Fitting a minibinder to TsaE

The starting design was an 85-residue minibinder set against TsaE, a tRNA threonylcarbamoyladenosine biosynthesis protein from Chloroflexota. Every structure and verdict on binding here was predicted, and none was measured.

Target: MIILENKFEHFVNNKETLEETVISNSLKDTIELGLSIGKNISKENIILLSGDLGSGKTELVRSIVKGSGSDGFVRSPTFVLINNYDGPVKITHCDFYRMQEGLEEEEIGIEEYFDETATLIEWPERIAKGLPSDCVIIKIYFTKTENQRKFLLYSSGKKSKKFIKGLE

Starting binder: MSEYIEEAKKAVKHNVKITLLLDDLLVTIDKGADTIRVTKLARGKKPVYETFSLSDPEDVKKAFELVERLGADPDQLAEIMRSAR

Structure prediction before any mutation:
């Protein structure tokens, strides 16, 4: 396994603005957050999920997909880099954990899904450049309290800000 | 290890389109378009693509031959793709 250094992440050129902080005390709380996101998600939304292994990124994705009305199969991918789920809102789920650093978005070809599907990206820091400028960024942190997670929801543009402000 | 392949098989079985990472190859299985696309990743260079018909056994054979020619293990892909049919 390649050990990644903690580097400043350049997801977008726009400045990130913290819009909302959500504290999850349990798996149930994380599922409720994901269901709320999924209920409101649309093809104009791109969500970047950053957090360490075991922080709950894939569980949040599973709940988002369910909340969108899709019954697609969501698991922590190993060989599966990109998964497309059908449903009332088409969802593209990317997990770049196993990608080598420095690959560009155009080399992977995921731009075809932007604006056509709601796009959920785990481990976005593995992509050097080419991510859209208007993304929702969710940073997930462990806390000192067992089973607790802190979700920081950032906007980087008007669409992402509108999306976060519309969550319940 | 074998649980990773089983999860890929389930994803191929249940989802309309998936992209697999096999070493430095991307293999996209698109049931809606009836295609398999094999992409060789190359840093700093345009990737090379070739597309095959998912429902044509001769094209599927060509896709596996390409995967092997490009240095990846076609047996893992073959096992995963049995779930696409």
């Amino acid at each position: 396994m390649i050990i990644l250094e903690n580097k400043f992440e350049h997801f977008v050129n726009n400045k990130e603005t913290l819009e909302e902080t959500v504290i999850s005390n349990s798996l149930k709380d994380t599922i409720e957050l994901g269901l709320s996101i999924g209920k409101n998600i649309s093809k104009e939304n791109i969500i970047l999920l950053s957090g360490d292994l075991g922080s709950g990124k894939t569980e949040l994705v599973r709940s988002i997909v369910k909340g969108s009305g899709s019954d697609g199969f969501v698991r922590s991918p190993t060989f599966v880099l990109i998964n497309n789920y059908d449903g009332p809102v088409k969802i593209t789920h990317c997990d770049f954990y196993r990608m080598q650093e420095g690959l560009e978005e155009e080399e992977i070809g995921i731009e075809e899904y932007f604006d056509e599907t709601a796009t959920l990206i785990e481990w976005p820091e593995r992509i050097a450049k080419g991510l859209p400028s208007d993304c929702v960024i969710i940073k997930i942190y462990f806390t000192k309290t067992e089973n607790q997670r802190k979700f920081l929801l950032y906007s980087s543009g008007k669409k992402s800000k509108k999306f976060i402000k519309g969550l319940e | 290890m074998s649980e990773y392949i089983e999860e890929a098989k389930k994803a191929v079985k249940h989802n309309v389109k998936i992209t697999l990472l096999l070493d430095d190859l991307l293999v996209t299985i698109d049931k809606g378009a009836d295609t398999i696309r094999v992409t060789k990743l190359a840093r700093g260079k345009k990737p090379v693509y070739e597309t095959f018909s998912l429902s044509d056994p001769e094209d599927v054979k060509k896709a596996f031959e390409l995967v092997e020619r490009l240095g990846a293990d076609p047996d893992q892909l073959a096992e995963i793709m049995r779930s696409a049919r």

The binder's first strand paired, backbone to backbone, with the target's Phe79 to Asn84 stretch, and its Lys17 formed a salt bridge with target Glu112. Its first helix lay along the target loop carrying Phe73 and Phe79, while a binder loop reached target Glu107.

The first mutant changed the binder's alanine 11 to leucine in the first helix, where alanine only grazed target Phe73, Val80 and Asn83. It ranked about the same as the start and was set aside. Leucine rested against target Phe73, Arg75, Pro77 and Val80, but the extra contact brought no advantage.

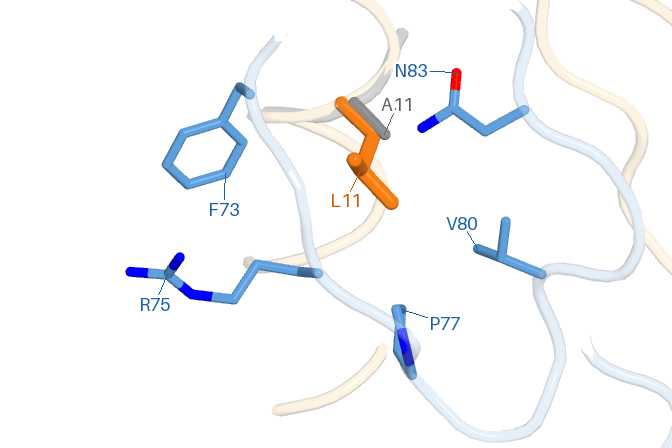
Alanine 11 to leucine, with the old side chain gray, the new one orange, and target Phe73, Arg75, Pro77, Val80 and Asn83 blue. Throughout, dashed lines are the polar contacts of just the one model drawn; the discussion ignores those that don't recur across predictions.

Further along that helix, histidine 14 to valine replaced a residue leaning on target Phe73. The ranking hardly moved, so histidine stayed. Valine touched the same ring, suggesting that this contact did not require histidine.

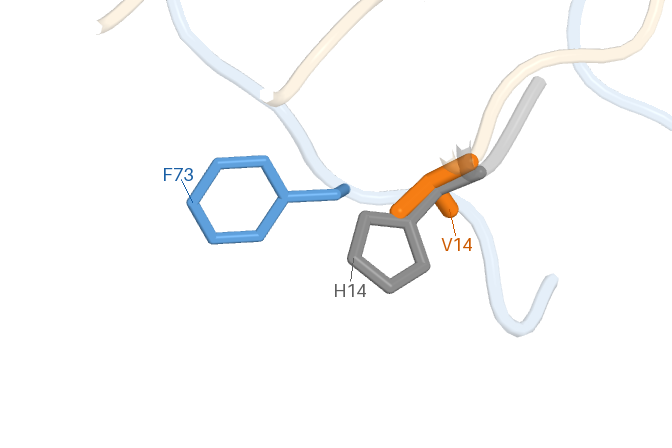
Histidine 14 to valine, beside target Phe73.

In the first strand, leucine 20 to phenylalanine enlarged a side chain lying against target Val80. The result was level with the start and was not kept. The ring reached target Phe79 as well, without evident benefit.

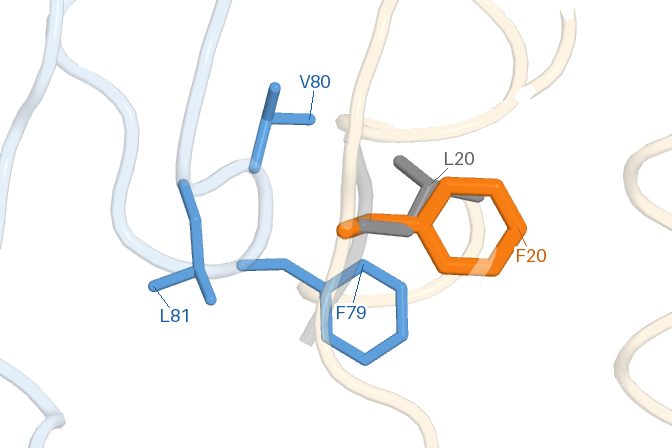
Leucine 20 to phenylalanine, with target Phe79, Val80 and Leu81.

The next mutant combined glutamate 7 to aspartate in the first helix with alanine 84 to isoleucine in the third. Glutamate had brushed target Phe73 and Arg75, while alanine had no lasting contact. The pair ranked better and became the best design so far. Binder Asp7 had no steady partner, but Ile84 covered target Val80, and the backbones of binder Ser83 and Ile84 hydrogen-bonded to target Arg75. That foothold may have helped, though neither mutation was tested alone.

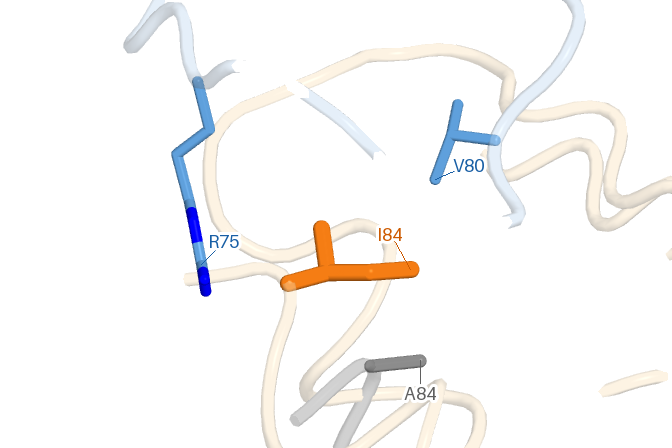
Alanine 84 to isoleucine near target Arg75 and Val80, with the old binder overlaid on the new pose.

Leucine 26 to phenylalanine altered a second-strand residue that touched target Ile108. This ranked worse and was dropped. The ring added target Leu81, but binder Val16 lost its backbone hydrogen bond to target Asn84, so the bulk may have shifted the paired strands.

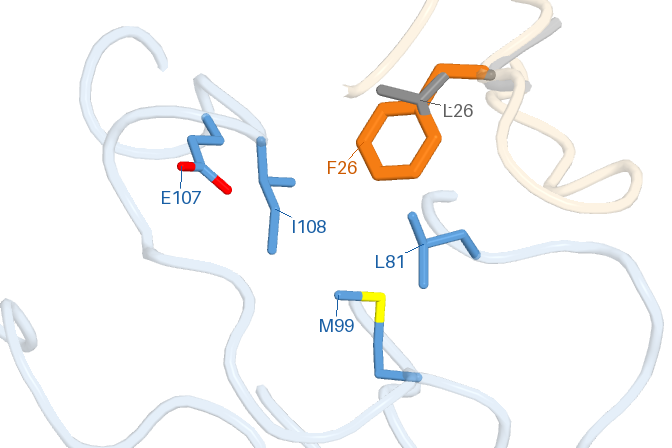
Leucine 26 to phenylalanine, among target Leu81, Met99, Glu107 and Ile108.

Isoleucine 18 to threonine came together with arginine 85 to isoleucine. The first-strand isoleucine had rested on target Val80, and the terminal arginine had skimmed target Phe73 and Arg75. The mutant ranked better, and both mutations were carried forward. Binder Thr18 kept the Val80 contact and hydrogen-bonded to target Asn83, while Ile85 made no stable contact. Either the new bond or the removal of a positive charge near target Arg75 could have contributed.

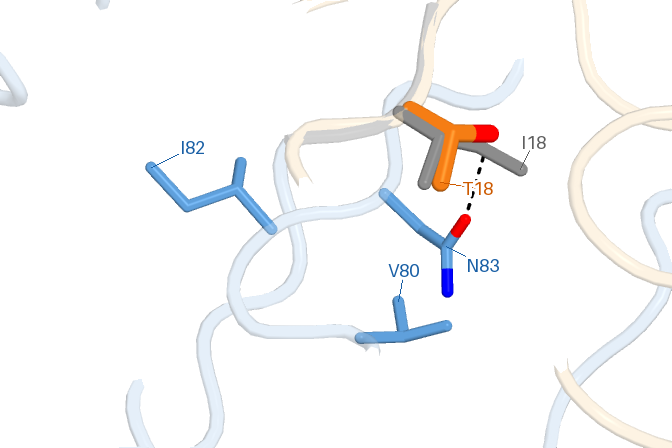
Isoleucine 18 to threonine, with target Val80, Ile82 and Asn83.

Back in the first helix, lysine 10 to methionine swapped a residue lying on target Phe73. With the ranking essentially unchanged, lysine remained. Methionine made the same contact, probably much as lysine's hydrocarbon stem had.

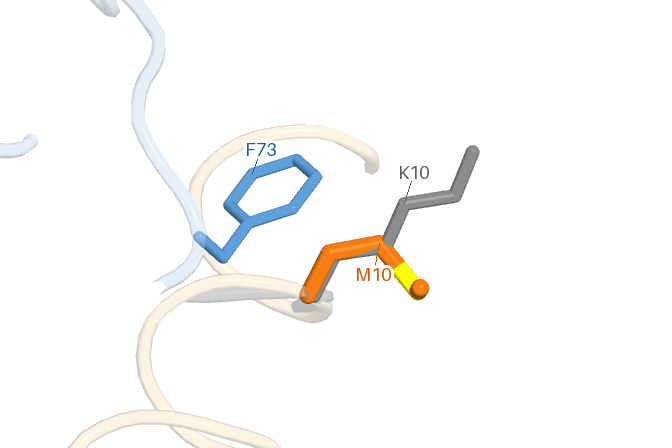
Lysine 10 to methionine, beside target Phe73.

Two first-strand mutations followed, valine 16 to asparagine and leucine 20 to phenylalanine. Valine had touched target Asn84 and Asp86, and leucine target Val80. This mutant ranked far worse and was discarded. It could not be placed reliably on the target, leaving no contacts to interpret. Asparagine generally suits strands less well than valine, but the phenylalanine may have shared the blame.

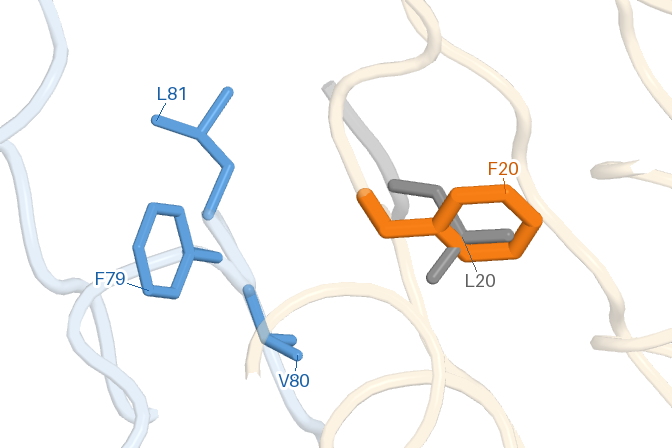
Leucine 20 to phenylalanine, near target Phe79, Val80 and Leu81.

Histidine 14 to tyrosine revisited a first-helix contact with target Phe73. It ranked better and was adopted. Tyrosine touched that same residue, so the contacts alone did not explain the gain. Its larger ring perhaps suited phenylalanine more than histidine or valine had.

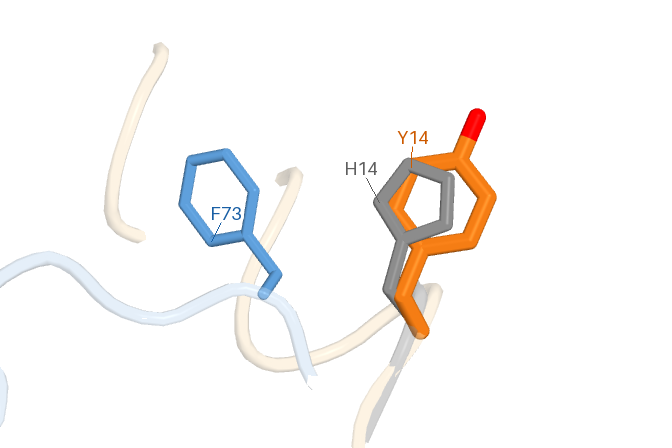
Histidine 14 to tyrosine, beside target Phe73.

In the same helix, alanine 8 to valine enlarged a residue touching target Phe79. A better ranking made this the best design so far. Valine settled against target Pro77 and Val80, plausibly filling a hydrophobic space along the loop. The gain came even though binder Tyr14 lost contact with target Phe73.

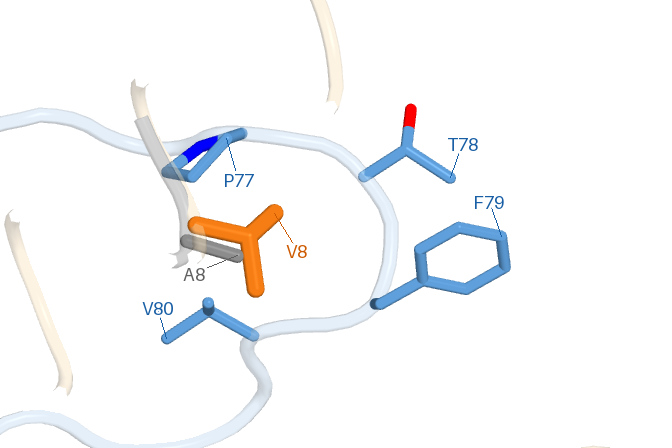
Alanine 8 to valine, with target Pro77, Thr78, Phe79 and Val80.

Lysine 10 to alanine was then paired with alanine 11 to leucine. Lysine had lain on target Phe73, while its helix neighbor only grazed target Phe73, Val80 and Asn83. The combination ranked worse and was left behind. Binder Ala10 still met Phe73, and Leu11 pressed on target Phe73, Arg75, Pro77, Val80 and Asn83. Binder Asn15 lost its hydrogen bond to Asn83, hinting at crowding.

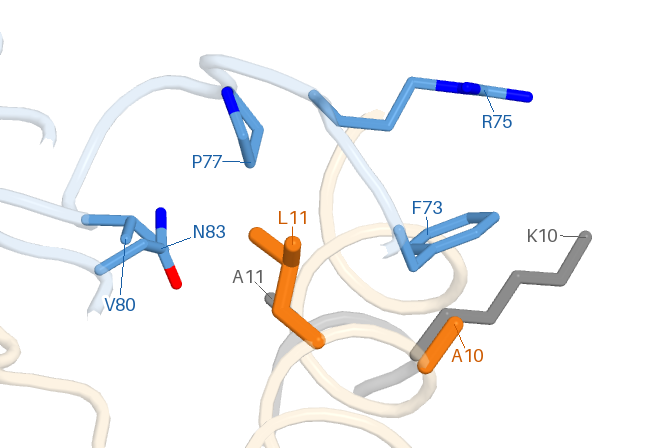
Alanine 11 to leucine and lysine 10 to alanine, with target Phe73, Arg75, Pro77, Val80 and Asn83.

Another mutant joined alanine 11 to leucine with isoleucine 85 to arginine, changing the lightly touching helix residue and a terminus with no steady partner. It ranked far worse, and neither mutation was kept. Leucine again met target Phe73, Arg75, Pro77 and Val80, arginine found no lasting contact, and binder Arg43 lost a hydrogen bond to target Gln100. These changes did not clearly account for so large a drop.

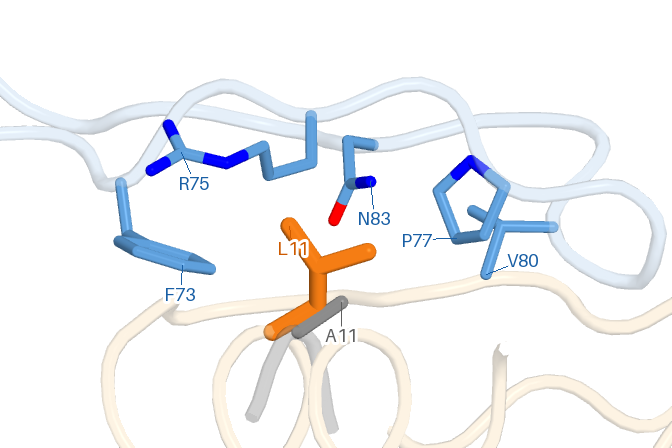
Alanine 11 to leucine, near target Phe73, Arg75, Pro77 and Val80.

Alanine 11 to leucine was next made alone in the best design so far, where alanine still skimmed target Phe73, Val80 and Asn83. It ranked worse and was rejected. Leucine contacted those three plus target Arg75 and Pro77, while binder Asn15 lost its bond to target Asn83. Bulk tolerated at the start apparently no longer fitted the remodelled interface. The steeper fall of the preceding mutant suggested that restoring binder Arg85 had carried its own cost.

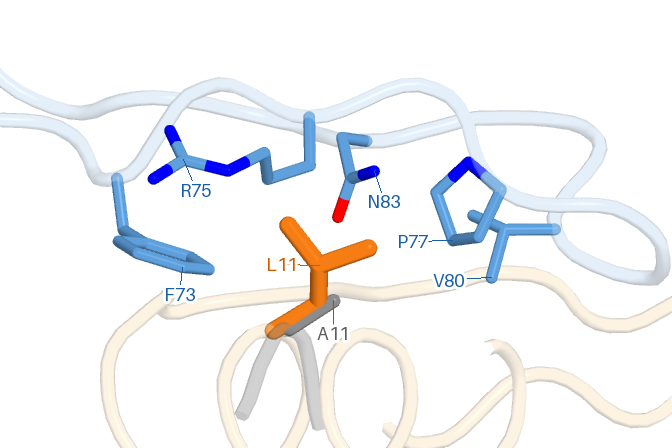
Alanine 11 to leucine, among target Phe73, Arg75, Pro77, Val80 and Asn83.

Alanine 11 to leucine was also combined with leucine 20 to phenylalanine, enlarging a helix residue that brushed target Val80 and a strand residue that rested on it. The pair ranked far worse and was abandoned. Binder Leu11 made the same contacts as it had alone, and Phe20 touched only target Val80. Binder Val8 lost target Pro77, and binder Thr18 lost Val80. Phenylalanine, harmless in the starting design, seemed to compound the crowding here.

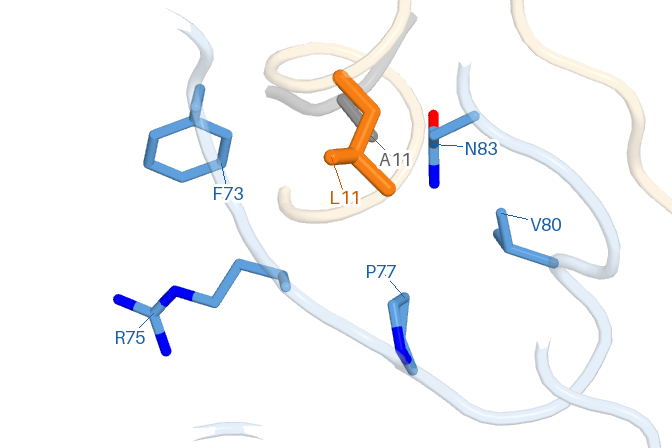
Alanine 11 to leucine, beside target Phe73, Arg75, Pro77, Val80 and Asn83.

Threonine 28 to isoleucine in the second strand accompanied glutamine 76 to isoleucine in the third helix. Threonine had no regular target contact, and glutamine lay against target Phe79. Together they ranked better and were retained. Binder Ile76 kept that contact, Ile28 stayed off the target, and Leu41 gained target Ile108. A more hydrophobic partner for Phe79 or a steadier strand could explain the gain, but their effects were not separated.

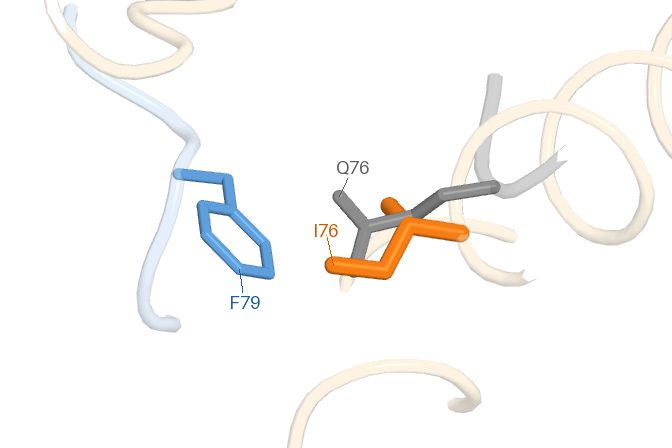
Glutamine 76 to isoleucine, beside target Phe79.

Leucine 41 to serine changed the binder loop residue now resting on target Ile108. The mutant ranked worse, so leucine stayed. Serine hydrogen-bonded to target Glu107, but binder Gly44 lost its backbone bond to that residue. Trading one hydrogen bond for another probably could not repay the lost hydrophobic contact.

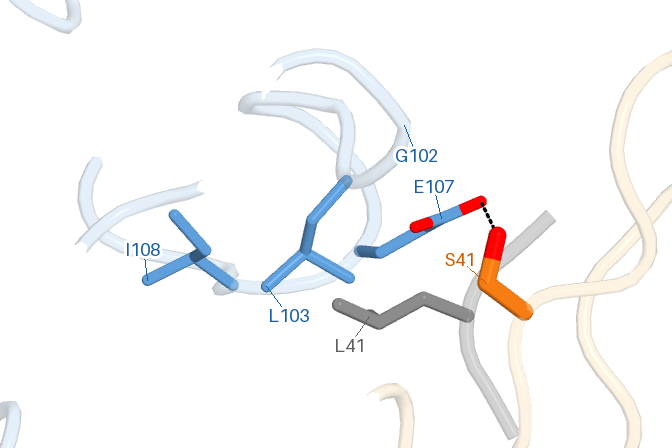
Leucine 41 to serine, with target Gly102, Leu103, Glu107 and Ile108.

The best design overall carried Asp7, Val8, Tyr14, Thr18, Ile28, Ile76, Ile84 and Ile85. It ranked far better than the start, and its interface was predicted with confidence.

Final binder: MSEYIEDVKKAVKYNVKTTLLLDDLLVIIDKGADTIRVTKLARGKKPVYETFSLSDPEDVKKAFELVERLGADPDILAEIMRSII

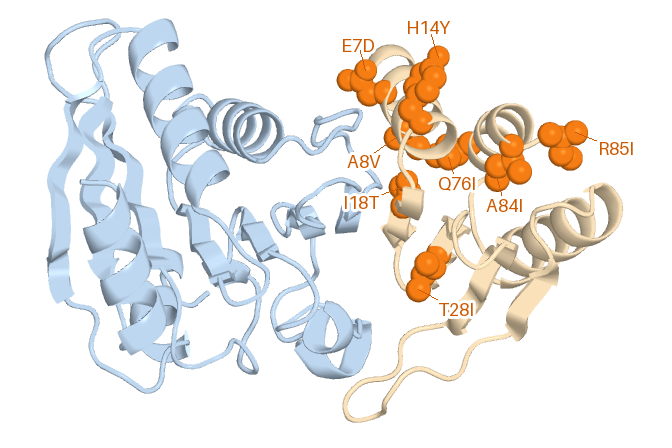
The final complex, with the target pale blue, the binder pale orange, and side chains that differ from the start as orange spheres.

For this target, the predictions favored a binder strand paired through the backbones of Lys17, Thr19 and Leu21. Around it, binder Lys17 supplied a positive charge for target Glu112, and binder Asn15 and Thr18 offered hydrogen bonds to target Asn83. Medium-sized hydrophobic side chains suited the nonpolar patches: binder Val8, Leu20 and Ile76 around target Pro77, Phe79 and Val80, and binder Leu26 and Leu41 on target Ile108. Tyrosine was preferred at binder position 14, although it had no steady contact in the final model.

The predictions also favored keeping binder Ala11 small and avoiding phenylalanine at 20 or 26, serine at 41, probably arginine at 85 and possibly asparagine at 16. Larger side chains often touched more of the target without ranking better, especially when they disturbed contacts that their neighbors already made.